Target, UPF0102 protein CSA52_01955 from Pseudomonadota (possibly a single domain): MRRKGQEAEGIAESFLIEAGLSPIKRNYYCKCGEIDLIMSDKESLVFVEVRFRNNTDHGTPLESITSSKQRKIIRAAKNYLTRYHLWDRQCRIDAIGIDKKKDGSLHFDWQKNAICE

Starting binder, a 123-residue nanobody, numbered sequentially along its chain: QVQLQESGGGLVQAGGSLRLSCAASERLSNIRLMGWFRQAPGREREFLAQILIGSGFTYYAESVKDRTTISRDNAKNTVYLEMNNLNADDTGIYFCAAVRRGDSINLRPFAYWGQGTQVTVSS

Backbone model:
Amino acid sequence: MRRKGQEAEGIAESFLIEAGLSPIKRNYYCKCGEIDLIMSDKESLVFVEVRFRNNTDHGTPLESITSSKQRKIIRAAKNYLTRYHLWDRQCRIDAIGIDKKKDGSLHFDWQKNAICE
Amino acid sequence: QVQLQESGGGLVQAGGSLRLSCAASERLSNIRLMGWFRQAPGREREFLAQILIGSGFTYYAESVKDRTTISRDNAKNTVYLEMNNLNADDTGIYFCAAVRRGDSINLRPFAYWGQGTQVTVSS
Repeated sequence: MRRKGQEAEGIAESFLIEAGLSPIKRNYYCKCGEIDLIMSDKESLVFVEVRFRNNTDHGTPLESITSSKQRKIIRAAKNYLTRYHLWDRQCRIDAIGIDKKKDGSLHFDWQKNAICE
Repeated sequence: QVQLQESGGGLVQAGGSLRLSCAASERLSNIRLMGWFRQAPGREREFLAQILIGSGFTYYAESVKDRTTISRDNAKNTVYLEMNNLNADDTGIYFCAAVRRGDSINLRPFAYWGQGTQVTVSS
């Protein structure tokens, strides 16, 4: 599980860099939760939840994230902003799905602003 | 609209190698993702490898990753597939496919496909 998650995070990071985002940090941990990727999109700070989904999963990346998990992600994002004194930055929380299709290829489903308070 | 043309197929001896080319009708800077697939007689099309053109990140099917390389040459608008240690199970039609930049940022199945090139592995 953890090994697949790290591979998926690397793949997602590469896709987001390709889409124009800049990497800041992987795997931010705090007591209240975890952020898979922290990126920047020009002036905006982007917290990213990465979901690896095989060909049997359905729905959007957001639909696969429970309300409890969403709250933990929000808390972790606020913790990061507090710890690094970044409250004045524009920020958002995105979700990205990496779908391994039946033929084995990877498809991406990136939802900007997927998680809001 | 992206047109793709595969080349480099043909007859190959078992244990040998292949190097396929996929020439794109547009500059690779207009393409987000390219992939290679193959279809053996009587079987469904199988994913082999894909590359994110901008970053150069590569992803391979587990069954072939130890002997396969996908690469790109932006100057030639071409993506390559190299595969070593061929055996009879590698016989089939090999296709390249692409996702164009400017299409939805949420990637869908590959929209552009080449005609394919035949690879036949003899013993």

The site comprised a helical face of the target, from Glu7 to Ala19, and a neighboring strand-and-loop segment, from Lys100 to Trp110. All structures and binding effects below, however plausible, were computed and not measured.

The first candidate changed binder Leu52 to Ile in CDR2, where the leucine lay against target Ser14 and Phe15. The replacement was disfavored by the calculation. No reliable binding geometry emerged; isoleucine branches closer to the backbone and may have fitted the helix surface less well.

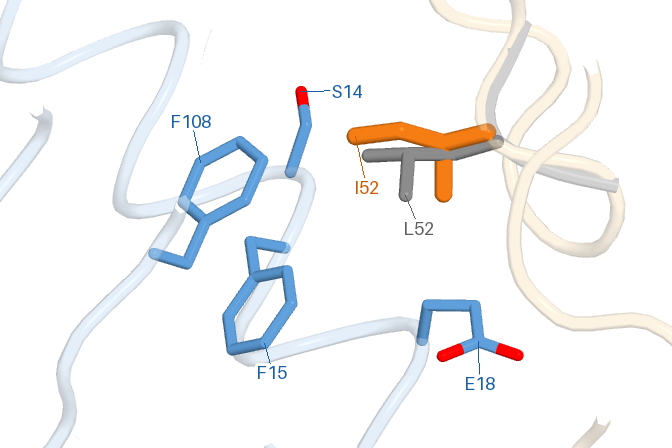
Leu52 to Ile near target Ser14 and Phe15, with the old side chain gray, the new one orange and target residues blue. Dashes in these pictures mark polar contacts in a single prediction; some don't hold up in repeat predictions, and the text doesn't count them.

In CDR3, binder Ile105 rested on target Trp110, and the next candidate changed Ile105 to Met. This was predicted to be harmless but no improvement, so the parent sequence was kept. Either greasy side chain might suit the indole ring, although the variant's placement was uncertain.

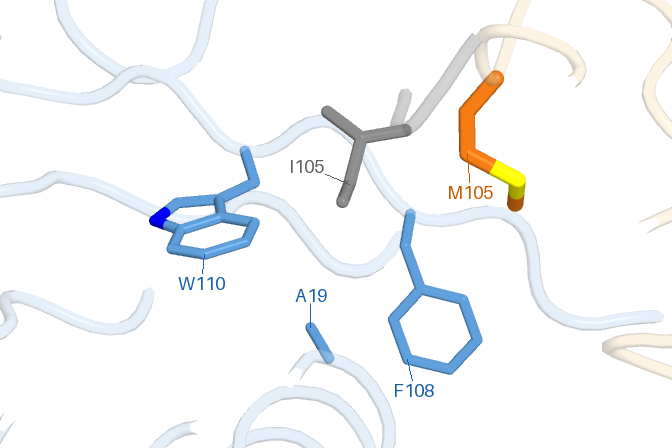
Ile105 to Met, overlaid on the earlier design's pose, near target Trp110.

Tyr59 to Asp replaced a binder CDR2 ring that leaned on target Leu106. It was predicted to diminish binding. The model gave no dependable complex, but a short, charged carboxylate would be a poor cover for leucine.

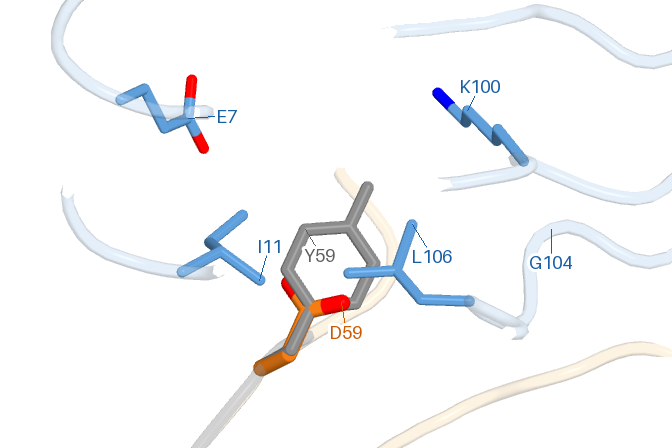
Tyr59 to Asp, overlaid on the earlier design's pose, near target Ile11 and Leu106.

Binder Leu33, in CDR1, only grazed target Leu106. Changing Leu33 to Arg was predicted to be harmful. The docking was unresolved, and so faint an original contact did little to explain the loss.

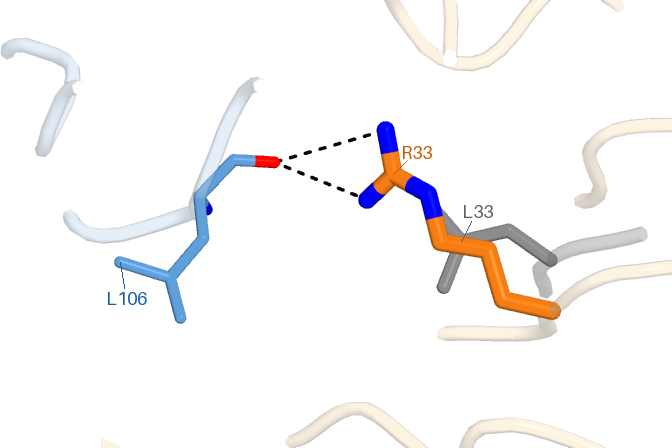
Leu33 to Arg beside target Leu106.

One candidate combined Asn106 to Tyr and Leu107 to Phe in CDR3. Binder Asn106 had touched target Asp109 and hydrogen-bonded to the Trp110 backbone, while binder Leu107 had nestled against target Phe15 and Phe108, pairing backbones with the latter. The calculation disfavored the combination. With no trustworthy structure, crowding of the strand by the rings was only a guess, and neither replacement could be blamed individually.

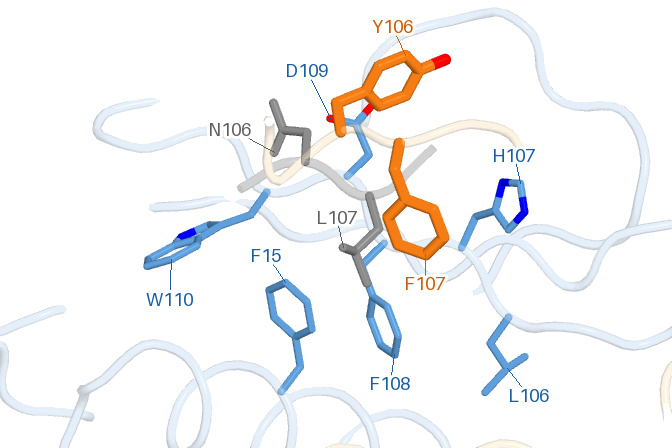
Asn106 to Tyr and Leu107 to Phe near target Phe15, Phe108, Asp109 and Trp110.

Phe57 to Arg altered a binder CDR2 residue that covered target Ile11 and Ser14. Binding was predicted to diminish. The new side chain could not be placed with assurance; a flexible cation presumably shielded Ile11 less well than a flat, nonpolar ring.

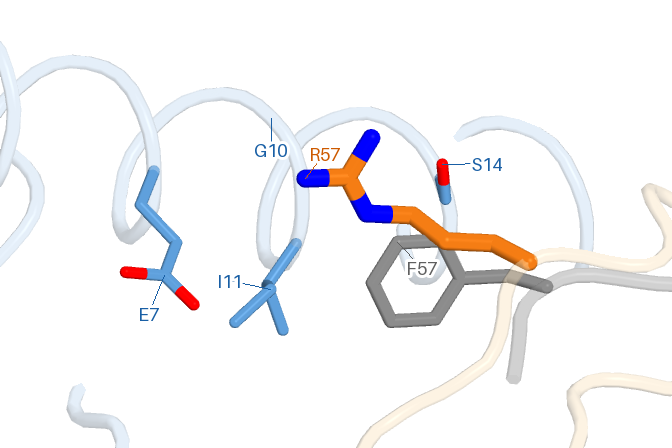
Phe57 to Arg near target Ile11 and Ser14.

Binder Leu33, with its marginal contact to target Leu106, was next changed to Pro. The replacement was predicted to be harmful. No clear binding mode was found. Since arginine had also fared poorly, the leucine may have supported the binder's own loop structure.

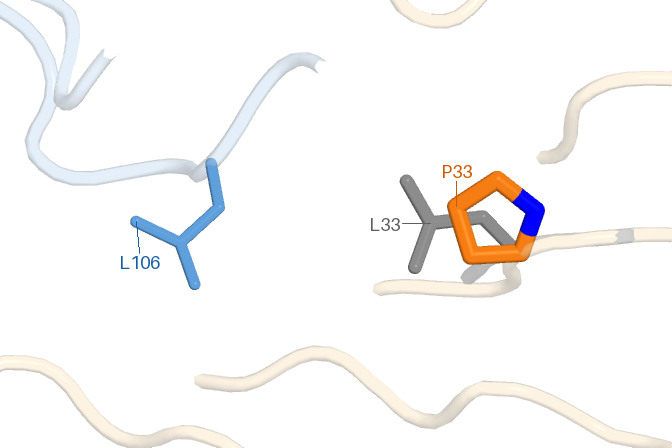
Leu33 to Pro beside target Leu106.

Phe110 to Leu shrank a binder CDR3 residue that merely brushed target Ser105. This candidate was disfavored by the calculation. Its orientation remained doubtful, and the contacts offered no explanation, though the ring might have braced CDR3 internally.

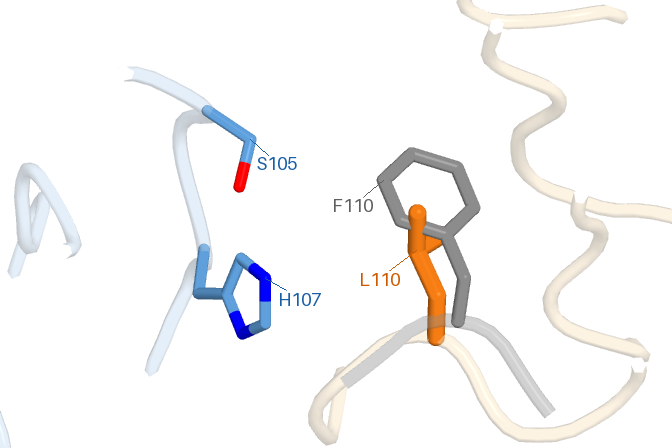
Phe110 to Leu near target Ser105 and His107.

Ser55 to Asn and Leu107 to Val were tried together. The backbone of binder Ser55 had hydrogen-bonded to target Glu18, and binder Leu107 had engaged target Phe15 and Phe108. The pair was predicted to boost binding and became the parent sequence. Asn55 hydrogen-bonded to the target's Ser14 backbone and lay against Glu18, whereas Val107 made no persistent contact. Binder Arg32 lost its packing on target Glu18, as did binder Leu52 on target Ser14. The amide's longer reach may have helped, but the replacements were not tested separately.

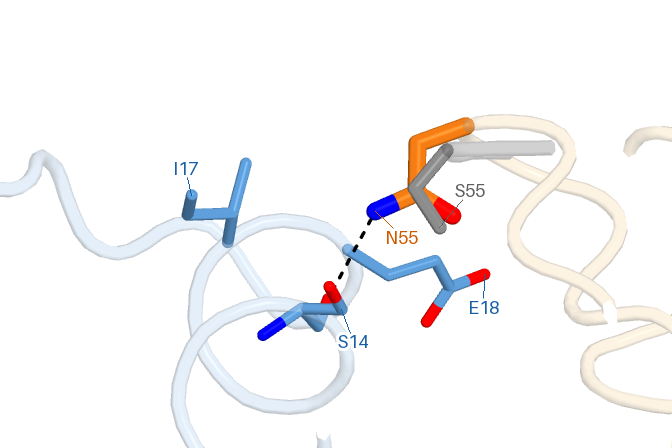
Ser55 to Asn near target Ser14, Ile17 and Glu18.

In this parent sequence, binder Arg32 of CDR1 formed a salt bridge with target Glu18. Changing Arg32 to Phe was predicted to boost binding greatly, and it was carried forward. The ring settled across target Phe15, Glu18 and Ala19. Binder Asn55 gained backbone and side-chain hydrogen bonds to Glu18, and binder Leu52 shifted from Phe15 to Ser14. Binder Phe47 lost its packing on target Asp103, and binder Gln50 its hydrogen bond to the target's Leu106 backbone. Burying a largely nonpolar patch was apparently worth more than an ion pair, which water can weaken.

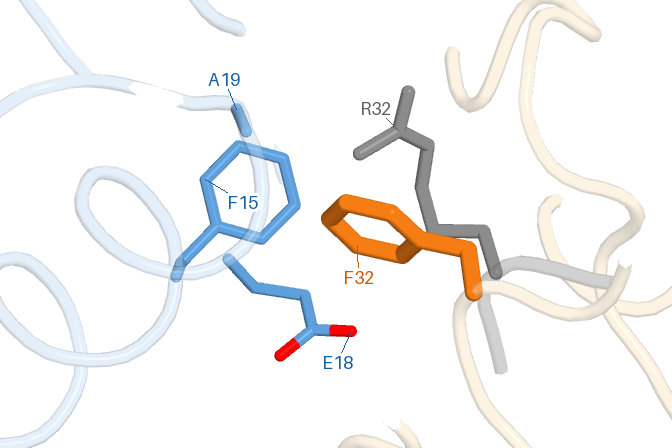
Arg32 to Phe near target Phe15, Glu18 and Ala19.

The following candidate paired Phe32 to Arg with Leu52 to Ile. Binder Phe32 had covered target Phe15, Glu18 and Ala19, and binder Leu52 had touched Ser14 and Glu18. It was strongly disfavored by the calculation. No credible complex resulted. Each incoming residue had already fared worse in a single comparison, so both probably contributed.

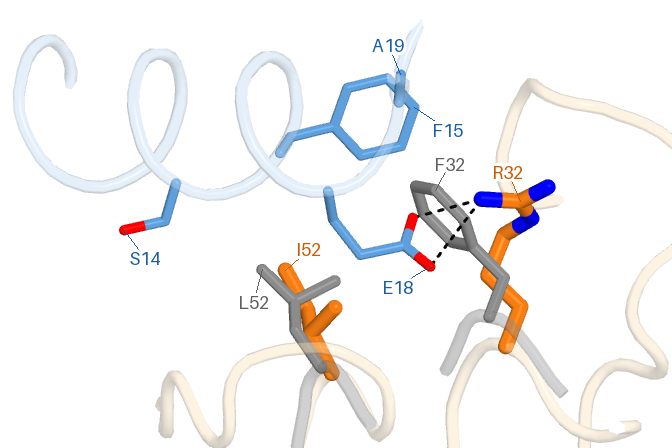
Phe32 to Arg and Leu52 to Ile near target Ser14, Phe15, Glu18 and Ala19.

Gly54 to Glu and Asn55 to Asp changed adjacent CDR2 residues. Both binder backbones had hydrogen-bonded to target Glu18, and the Asn55 side chain had bonded to Glu18 and the target's Ser14 backbone. The candidate was predicted to be very harmful. Its geometry was undetermined. Repulsion between the new acids and Glu18 was a likely cause, though losing glycine's flexibility could also have mattered.

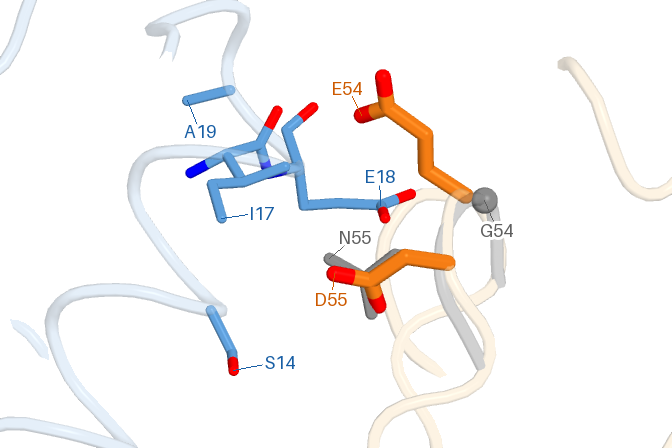
Gly54 to Glu and Asn55 to Asp, overlaid on the earlier design's pose, near target Ser14 and Glu18.

Binder Pro109 in CDR3 sat against target His107. Pro109 to Gly was predicted to be helpful and entered the parent sequence. The Gly109 backbone hydrogen-bonded to His107. Nearby, binder Ile105 regained contact with target Trp110, binder Val107 paired backbones with target Phe108, and binder Arg108 formed a salt bridge with target Asp109. Glycine has the backbone NH that proline lacks, and its flexibility probably let the loop align with the strand.

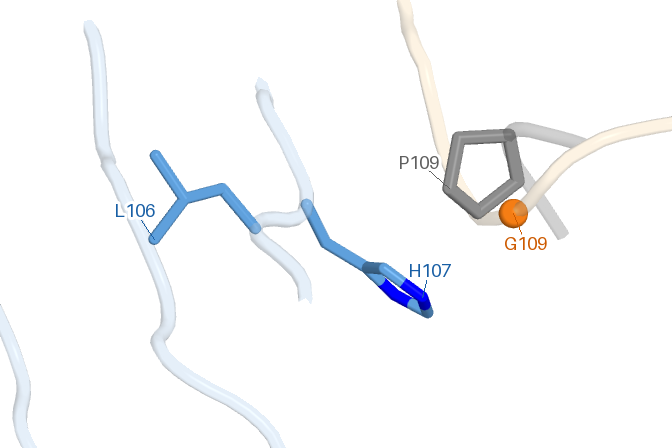
Pro109 to Gly near target Leu106 and His107.

Phe32 to His exchanged the binder ring lying over target Phe15, Glu18 and Ala19. A large loss of binding was predicted. The model could not position this variant convincingly. Histidine is smaller and more polar, so, taken with arginine, the result suggested that the patch needed hydrophobic cover and not just any ring.

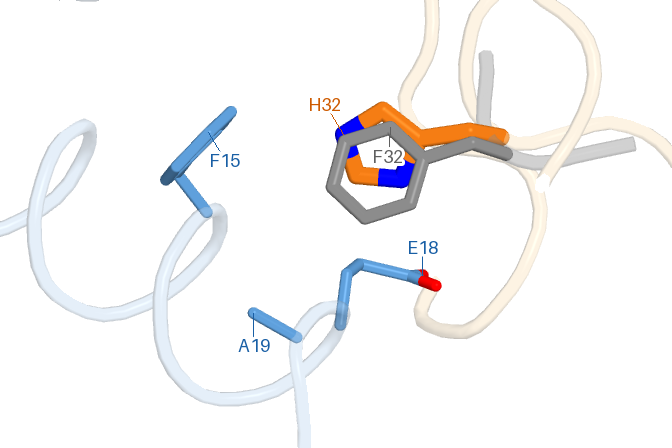
Phe32 to His near target Phe15, Glu18 and Ala19.

Asn55 to Ala removed the binder amide that bonded to target Glu18 and the Ser14 backbone. The calculation disfavored it. Ala55 kept only the backbone hydrogen bond to Glu18, and binder Phe57 lost contact with target Ile11. The amide therefore seemed to help seat CDR2 on the helix.

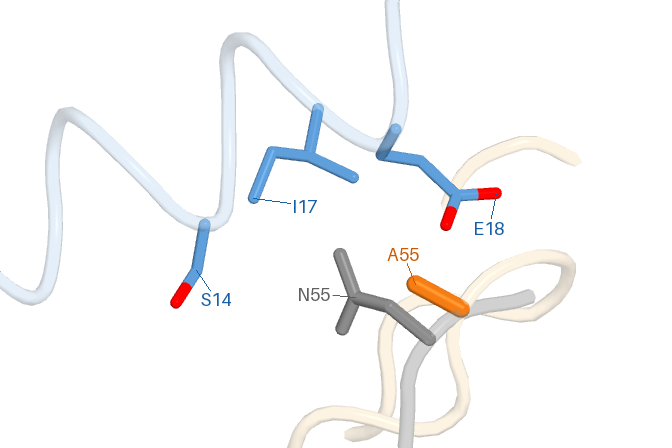
Asn55 to Ala near target Ser14, Ile17 and Glu18.

Asn55 to Trp put a large ring in place of the same binder link to target Ser14 and Glu18. This was predicted to diminish binding sharply. Trp55 hydrogen-bonded to Ser14, pressed against Ser14 and Ile17, and kept its backbone bond to Glu18. However, asparagine's side-chain bonds were gone, as was the bond from binder Gly109 to target His107. The added bulk may have shifted the binder, costing more than the new packing supplied.

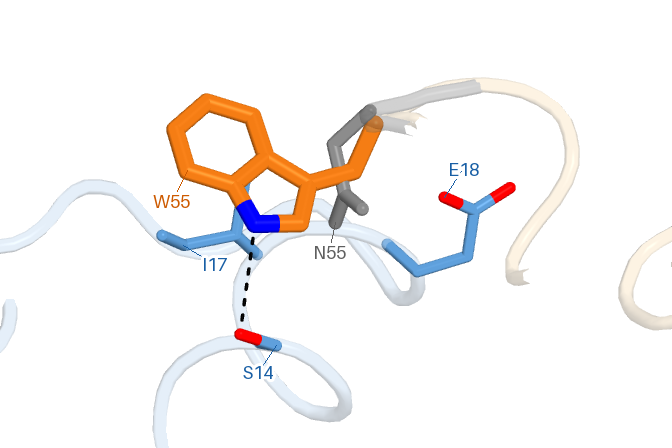
Asn55 to Trp near target Ser14, Ile17 and Glu18.

The best design overall carried Arg32 to Phe, Ser55 to Asn, Leu107 to Val and Pro109 to Gly. It was predicted to bind far better than the starting nanobody, with a confidently modelled interface.

Final sequence: QVQLQESGGGLVQAGGSLRLSCAASERLSNIFLMGWFRQAPGREREFLAQILIGNGFTYYAESVKDRTTISRDNAKNTVYLEMNNLNADDTGIYFCAAVRRGDSINVRGFAYWGQGTQVTVSS

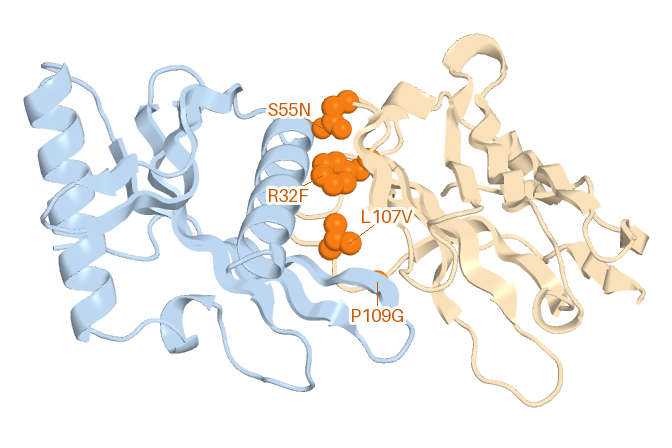
The whole final complex, with the target pale blue, the binder pale orange and side chains that differ from the start as orange spheres.

On the target helix, the predictions favored a hydrophobic ring at binder position 32 over Phe15 and Ala19, leucine at 52, and aromatic residues at 57 and 59 against target Ile11 and Leu106. Target Glu18 was best surrounded by hydrogen-bond donors: the binder's Gly54 backbone, a compact neutral amide at 55, and Arg101, which was never varied and supplied a salt bridge.

Along the target strand, the predictions favored a flexible CDR3 with its backbone available for hydrogen bonding, especially glycine at binder position 109. That arrangement included a nonpolar residue at 105 on target Trp110, Asn106 and Val107 bonded to the target backbone, and Arg108 opposite target Asp109. The binder's framework Phe47, also untested, held the region from target Asp103 to Ser105.

The predictions argued against arginine or histidine at binder position 32, isoleucine at 52, paired acids at 54 and 55, alanine or tryptophan at 55, arginine at 57, aspartate at 59, paired aromatics at 106 and 107, and proline at 109. They also favored keeping binder Leu33 and Phe110, despite how little either touched the target.